Fitting a minibinder to an archaeal DUF1854 protein

A surface of aromatic rings and aliphatic side chains, interspersed with charged groups, poses a double problem: a binder must cover the greasy parts without stranding a charge away from water. The target here, a DUF1854 domain-containing protein from unclassified Candidatus Bathyarchaeota, presented such a site to a 77-residue helical minibinder. All structures and binding effects described here were computed, not measured.

Target sequence: MTSIREFVKTSLRFADPRKVRFEYDRFHDSLNFYVDGMVYKNVEPVKPFPLSAPYYVILRVESGKDLCVIRDIRGLDESSRKALEYVLDRKYFIPVIRRVLDITYTGEFFVCKVETDKGVRTFKLRGRRRSVFKMDDKIVLFDMDENIYLIESYEKLDPKSKEELMKLL

Starting binder: MKEEFFKVLLSTLIYFAVKSNYDPDFKDEVALIILSPDPYDKIKSKIKKLVKKYSNSEEDKEKVDEAFDKLDEMLED

Predicted complex (target, then binder):
């Protein structure tokens, strides 16, 4: 059996973030990628680990083929990182919950009101088992509209937030 | 559940369970598996095999089994 590791090495290239550039064309809504004297227009950046390793990015060309991996985008020059992050932030919108203001069960679903890094948000969860995913001290919430919310540390939350969250746990 | 949400949960669970931070090659191989068009059961099987390749520890195997059991339970609802 050929190991997946060997396949990855033979089929993927690892780009040095210091040797590539990105530009975002707002007129065409196109992220353009410059590497080795080539330009790839309208590439699609993909995060396989948007919660656990958010700096690891795979670039796909318009055909859908994976072109290369940047293992850590923090090595990019500032203008390239800004262009890339503009596209990534629109694609991987995950508000980080800072406080839980209220969780109330309606008889059909939970209504949650929270403060996040993206502002105050209210959303609905269908049920505990389908909507709540606990990983060590982190909690990930999936709402009925398939939005994702992250609690980075349950233990660091204020007592009111912990109390409200116990209704889901 | 949307496939994208499922793959986000899967990738996060596996990454935390096996301390993959110590081997960047493991992370690359996980990325290829979770981004593939394979159905969940096949992805689960491939990840379990991959963990055995990178780990000498029954503890790591148990952590991965627990992660998939939890994910299976969450998906049943």
């Amino acid at each position: 059996m050929t190991s997946i590791r060997e396949f990855v090495k033979t089929s993927l290239r690892f780009a040095d973030p210091r040797k590539v550039r990105f530009e975002y064309d707002r007129f065409h809504d196109s992220l353009n990628f410059y590497v080795d004297g080539m330009v790839y227009k309208n590439v699609e950046p993909v995060k396989p680990f948007p919660l656990s390793a958010p700096y690891y990015v795979i670039l796909r060309v318009e055909s859908g083929k994976d072109l290369c991996v940047i293992r850590d985008i923090r090595g990019l020059d500032e203008s390239s990182r800004k262009a890339l992050e503009y596209v990534l932030d629109r694609k991987y919108f995950i508000p980080v919950i800072r406080r839980v203001l209220d969780i109330t069960y309606t008889g059909e679903f939970f209504v949650c009101k929270v403060e996040t890094d993206k502002g105050v948000r209210t959303f609905k969860l269908r049920g505990r088992r389908r909507s709540v995913f606990k990983m060590d001290d982190k909690i990930v919430l999936f709402d009925m509209d398939e939005n994702i919310y992250l609690i980075e540390s349950y233990e660091k939350l204020d007592p009111k937030s912990k109390e409200e969250l116990m209704k889901l746990l | 559940m949307k496939e994208e949400f499922f793959k986000v949960l899967l990738s996060t669970l596996i990454y935390f369970a096996v301390k993959s931070n110590y081997d960047p090659d493991f992370k690359d191989e996980v990325a290829l598996i979770i981004l593939s068009p394979d159905p969940y059961d096949k992805i689960k099987s491939k990840i379990k095999k991959l963990v055995k390749k990178y780990s000498n520890s029954e503890e790591d195997k148990e952590k991965v089994d627990e992660a998939f059991d939890k994910l299976d339970e969450m998906l049943e609802d």

Binder helix 1 initially lay against target P50, L51, F133, M135 and F142, while helix 2 covered target P48 and F49 and reached the helix bearing target R5. Each candidate was built on and compared with the incumbent, the best design so far. Substitutions always refer to the binder.

The first candidate, L13Y+E29P+I34V, was predicted to diminish binding. Binder Y13 kept leucine's contacts with target F133 and M135. In helix 2, proline gave up a hydrogen bond to the backbone of target R5, and the shorter valine lost target F49 and only grazed P48. Lost packing or proline's poor fit in helices may have been responsible.

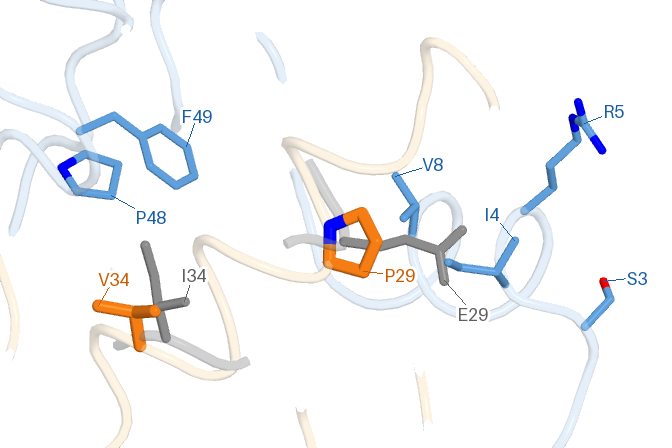
E29P and I34V near target I4, R5, V8, P48 and F49, with old side chains gray, new ones orange and target residues blue. Only one of the repeated predictions is pictured each time, with dashes for its possible hydrogen bonds; only those that persist from model to model count as bonds in the text.

K27R+E29S+A31V was expected to be a weaker binder. The original helix 2 residues had touched target R5, P48, F49 and Y56, but the new complex could not be modelled reliably, so contacts offered no explanation.

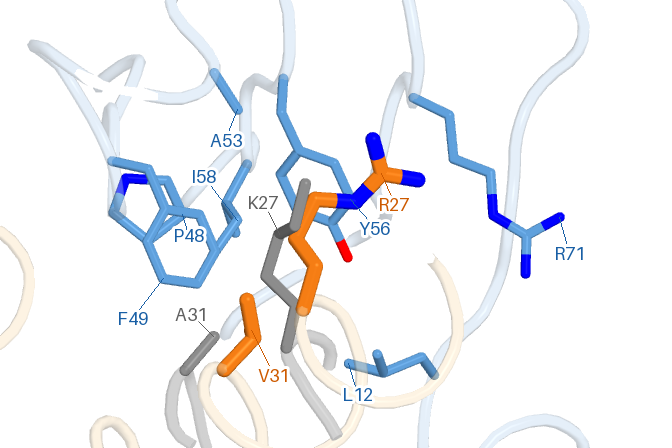
A31V and K27R with target P48, F49, Y56 and I58.

K27M was predicted to be harmless, though no gain. Methionine kept lysine's packing against target F49 and Y56 and added A53, suggesting that the hydrocarbon chain served here without needing a charge. The starting design remained the incumbent.

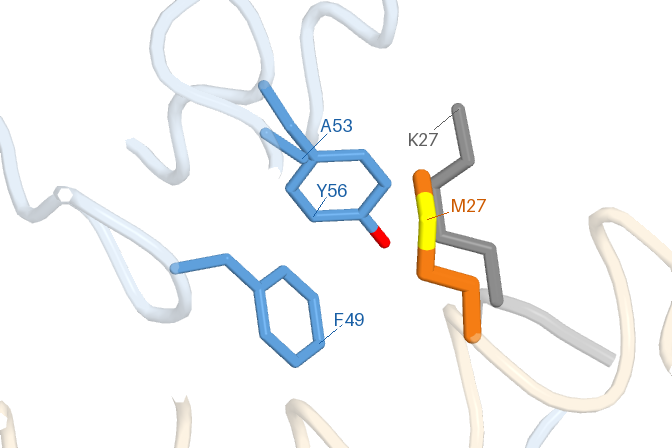
K27M beside target F49, A53 and Y56.

The pair K27F+L35H was expected to reduce affinity. Binder F27 retained target F49 but lost Y56, while histidine put a more polar ring against target V46 and P48. Binder K2 and I34 also lost packing, so the cost could not be assigned to either substitution.

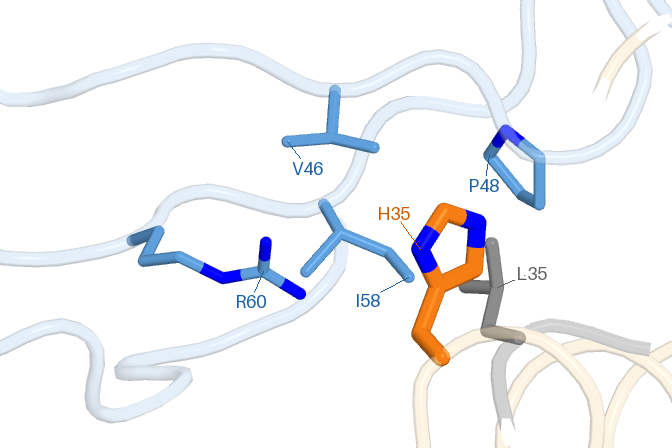
L35H among target V46, P48, I58 and R60.

F5N+M74L was predicted to boost binding greatly. In helix 1, binder F5 had rested on target F142, E146 and I148; asparagine kept the last of these and hydrogen-bonded to the E146 backbone. Nearby, binder K2 gained hydrogen bonds to target N147 and the D145 backbone. In helix 4, leucine met target R130 and F142, where methionine had met F133. A small amide may suit the exposed backbone of a target strand better than a phenyl ring, although neither substitution was tested alone. Both were carried forward.

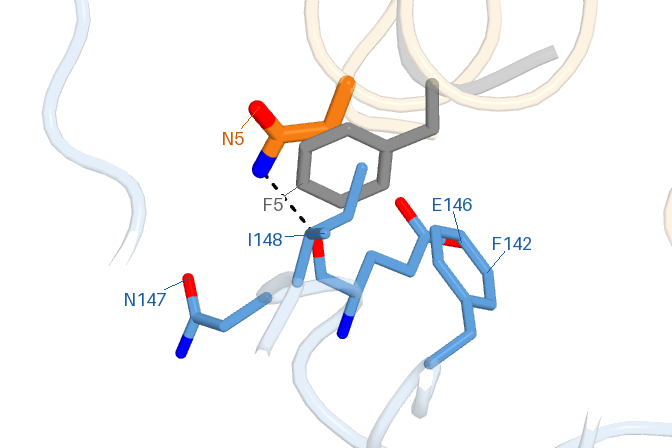
F5N beside target F142, E146, N147 and I148.

Next came V8Y+D28G+D77N, which was expected to enhance affinity. Tyrosine in helix 1 preserved valine's contacts with target P50, L51 and I148 and extended to Y92, plausibly covering more hydrophobic surface. Glycine in helix 2 surrendered a salt bridge to target R71 and a hydrogen bond to Y56, though binder P24 now reached target F14. The terminal asparagine merely brushed target R130. All three substitutions entered the incumbent.

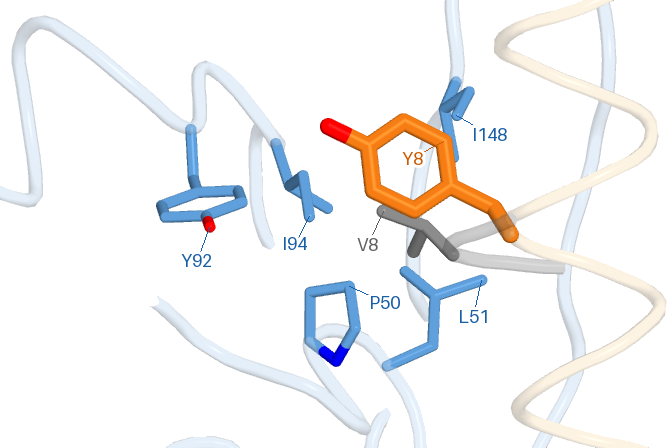
V8Y among target P50, L51, Y92, I94 and I148.

A31R+E73Q was predicted to be very harmful. Binder A31 had sat against target P48 and F49, whereas binder E73 had scarcely reached target R130. A long, charged arginine might not fit the space alanine occupied, but no dependable model of the complex emerged to support that inference.

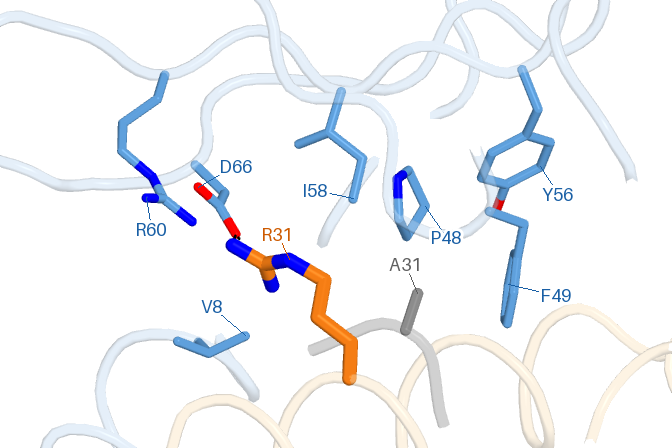
A31R with target P48, F49, Y56, I58 and R60.

On its own, L13Y was predicted to be helpful, and it joined the incumbent. Both side chains lay against target M135, so the local contacts did not explain the gain. Elsewhere, binder M1 picked up target F133 and binder L32 picked up target F7. This substitution had also appeared in the first candidate, a reminder that a losing combination can contain a change that helps in another setting.

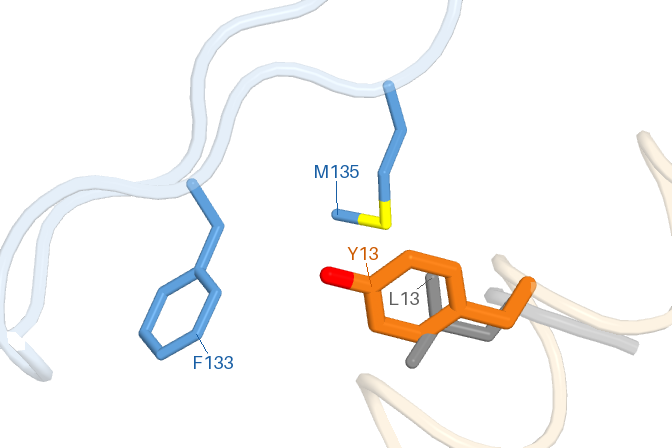
L13Y beside target F133 and M135.

L32Q+K53E was expected to leave affinity about the same. Binder L32 had nestled among target I4, F7, V8, L12 and D66; glutamine kept L12 and hydrogen-bonded to D66. In helix 3, glutamate replaced a positive charge close to target R5. Despite that attractive chemistry, the incumbent stayed.

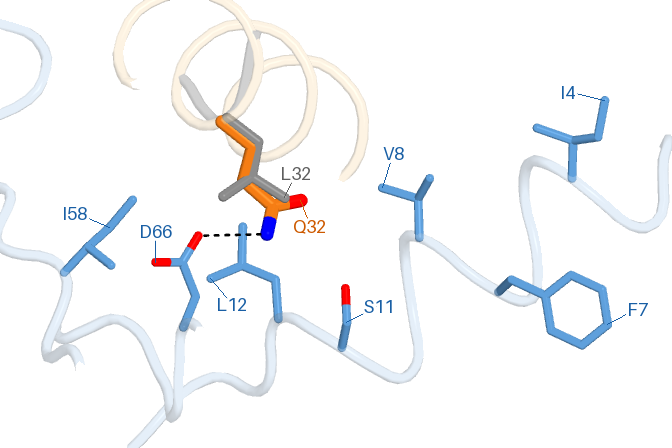
L32Q among target I4, F7, V8, L12 and D66.

L32Q alone was also predicted to be neutral. It again traded hydrophobic packing for a hydrogen bond to target D66, apparently an even exchange. By comparison with the previous candidate, the charge reversal at binder position 53 seemed to have contributed little.

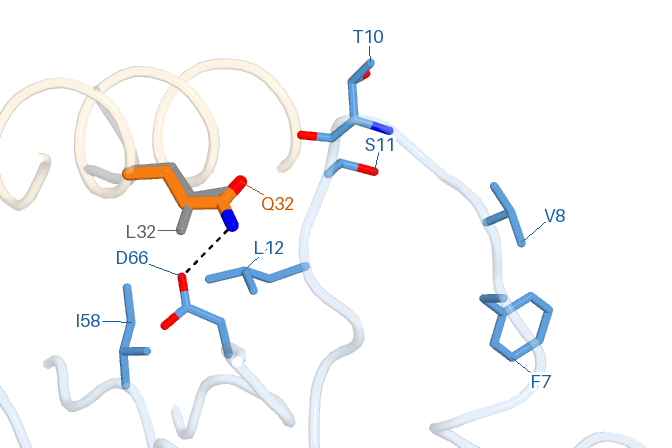
L32Q with target F7, V8, T10, L12 and D66.

With K27I, predicted binding hardly moved. Lysine in the incumbent touched target Y56, and isoleucine added F49. Binder D25 and F26 gained contacts too, while binder L32 lost target F7. New contacts did not amount to a better design, and lysine was retained.

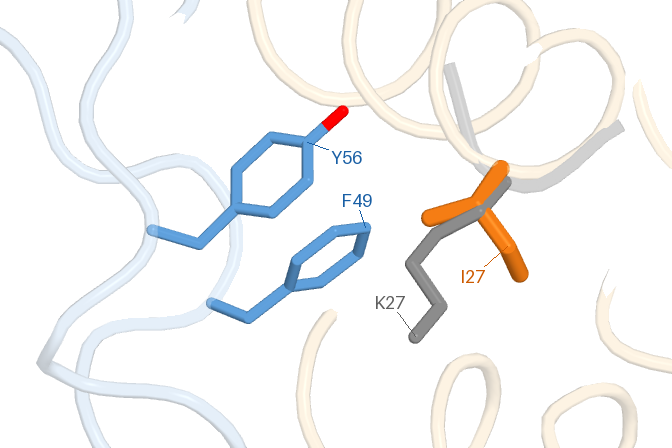
K27I beside target F49 and Y56.

Y15F+E29T was expected to be an equally good binder and was not adopted. Phenylalanine in helix 1 kept tyrosine's contacts with target F49, S52 and A53, suggesting that the hydroxyl was dispensable. Threonine exchanged a salt bridge with target R5 for packing against target F7 and V8.

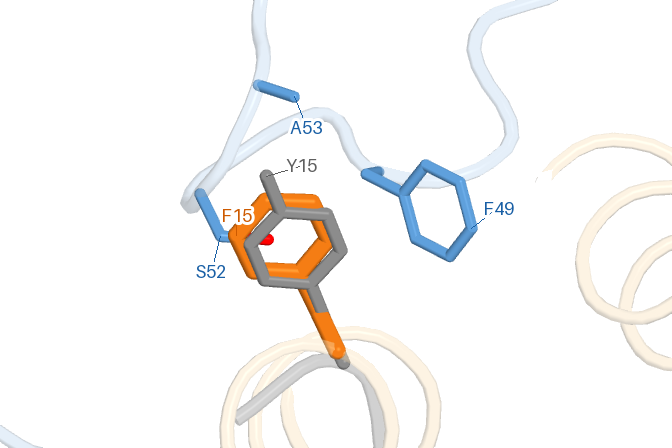
Y15F beside target F49, S52 and A53.

F16D+L74V was predicted to be harmless but did not displace the incumbent. Binder F16 had spread over target S52, M135, D136 and K138, whereas aspartate only skimmed S52 and M135. Valine kept target F133 but lacked leucine's backbone hydrogen bond to R130. Binder T12 gained target K138, yet the contacts did not really explain why these losses were tolerated.

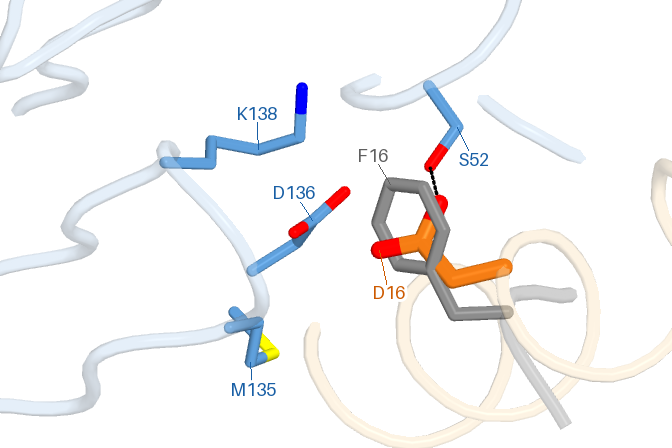
F16D near target S52, M135, D136 and K138.

The reversion Y8V was expected to reduce affinity sharply. Valine still touched target P50, L51 and I148 but fell short of I94, which tyrosine reached in the incumbent. Binder L9 also lost target M135, and binder S11 lost target F49. This single substitution isolated the value of the tyrosine, whose ring probably both filled the patch and helped seat helix 1. Tyrosine stayed.

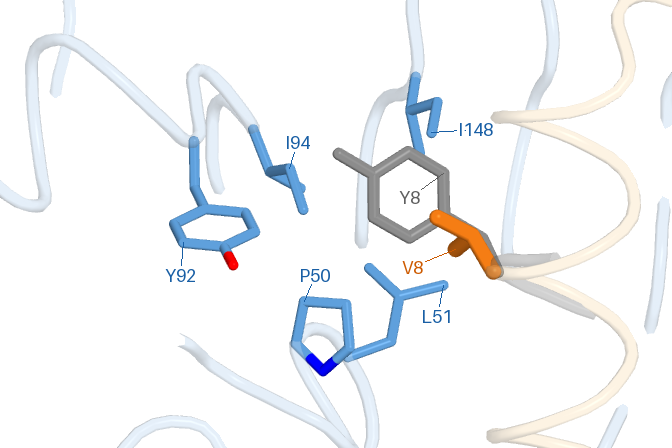
Y8V among target P50, L51, Y92, I94 and I148.

E29R made no appreciable difference to predicted binding. Glutamate's salt bridge with target R5 disappeared, and arginine found no lasting partner. Together with the threonine variant, this suggested that the bridge was worth little, as is common for charge pairs exposed to water.

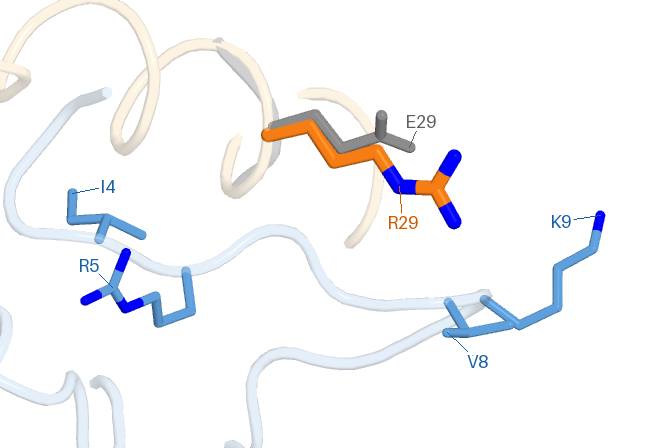
E29R near target I4, R5, V8 and K9.

The best design overall therefore carried F5N+V8Y+L13Y+D28G+M74L+D77N. It was expected to be a far stronger binder than the start, and its interface was modelled with confidence.

Final binder: MKEENFKYLLSTYIYFAVKSNYDPDFKGEVALIILSPDPYDKIKSKIKKLVKKYSNSEEDKEKVDEAFDKLDELLEN

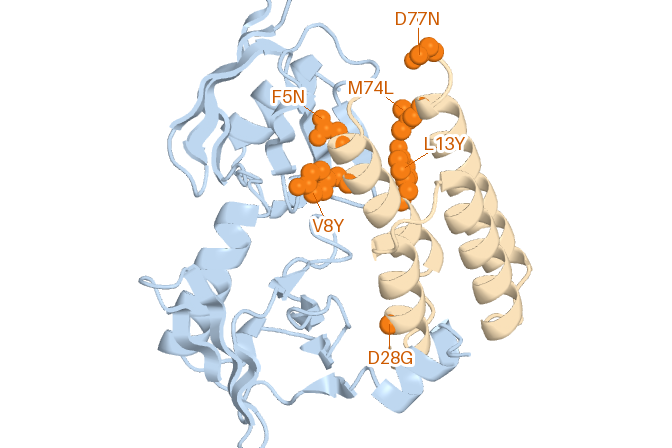
The final complex, with the target pale blue, the binder pale orange and side chains that differ from the start as orange spheres.

For this target, the predictions favored a large aromatic side chain at binder position 8, with tyrosine spanning target P50, L51, I94 and I148. They also favored tyrosine at binder position 13, against target M135, and the pairing of binder N5, hydrogen-bonded to the target E146 backbone, with binder L74. The modelled interface further rested on binder L9 and T12 near target M135, an aromatic ring at binder position 15, and nonpolar binder V30, A31, I34 and L35 around target P48 and F49.

The predictions argued most clearly against shrinking binder position 8 to valine. With less certainty, since these changes came in combinations, they disfavored enlarging binder A31, shortening I34, making L35 polar, or introducing proline at 29 or phenylalanine or arginine at 27. Binder positions 16, 27, 29, 32 and 53 each accepted a change of charge or polarity without benefit, so the predictions favored well-fitted coverage of the hydrophobic patches over tuning the surrounding charges.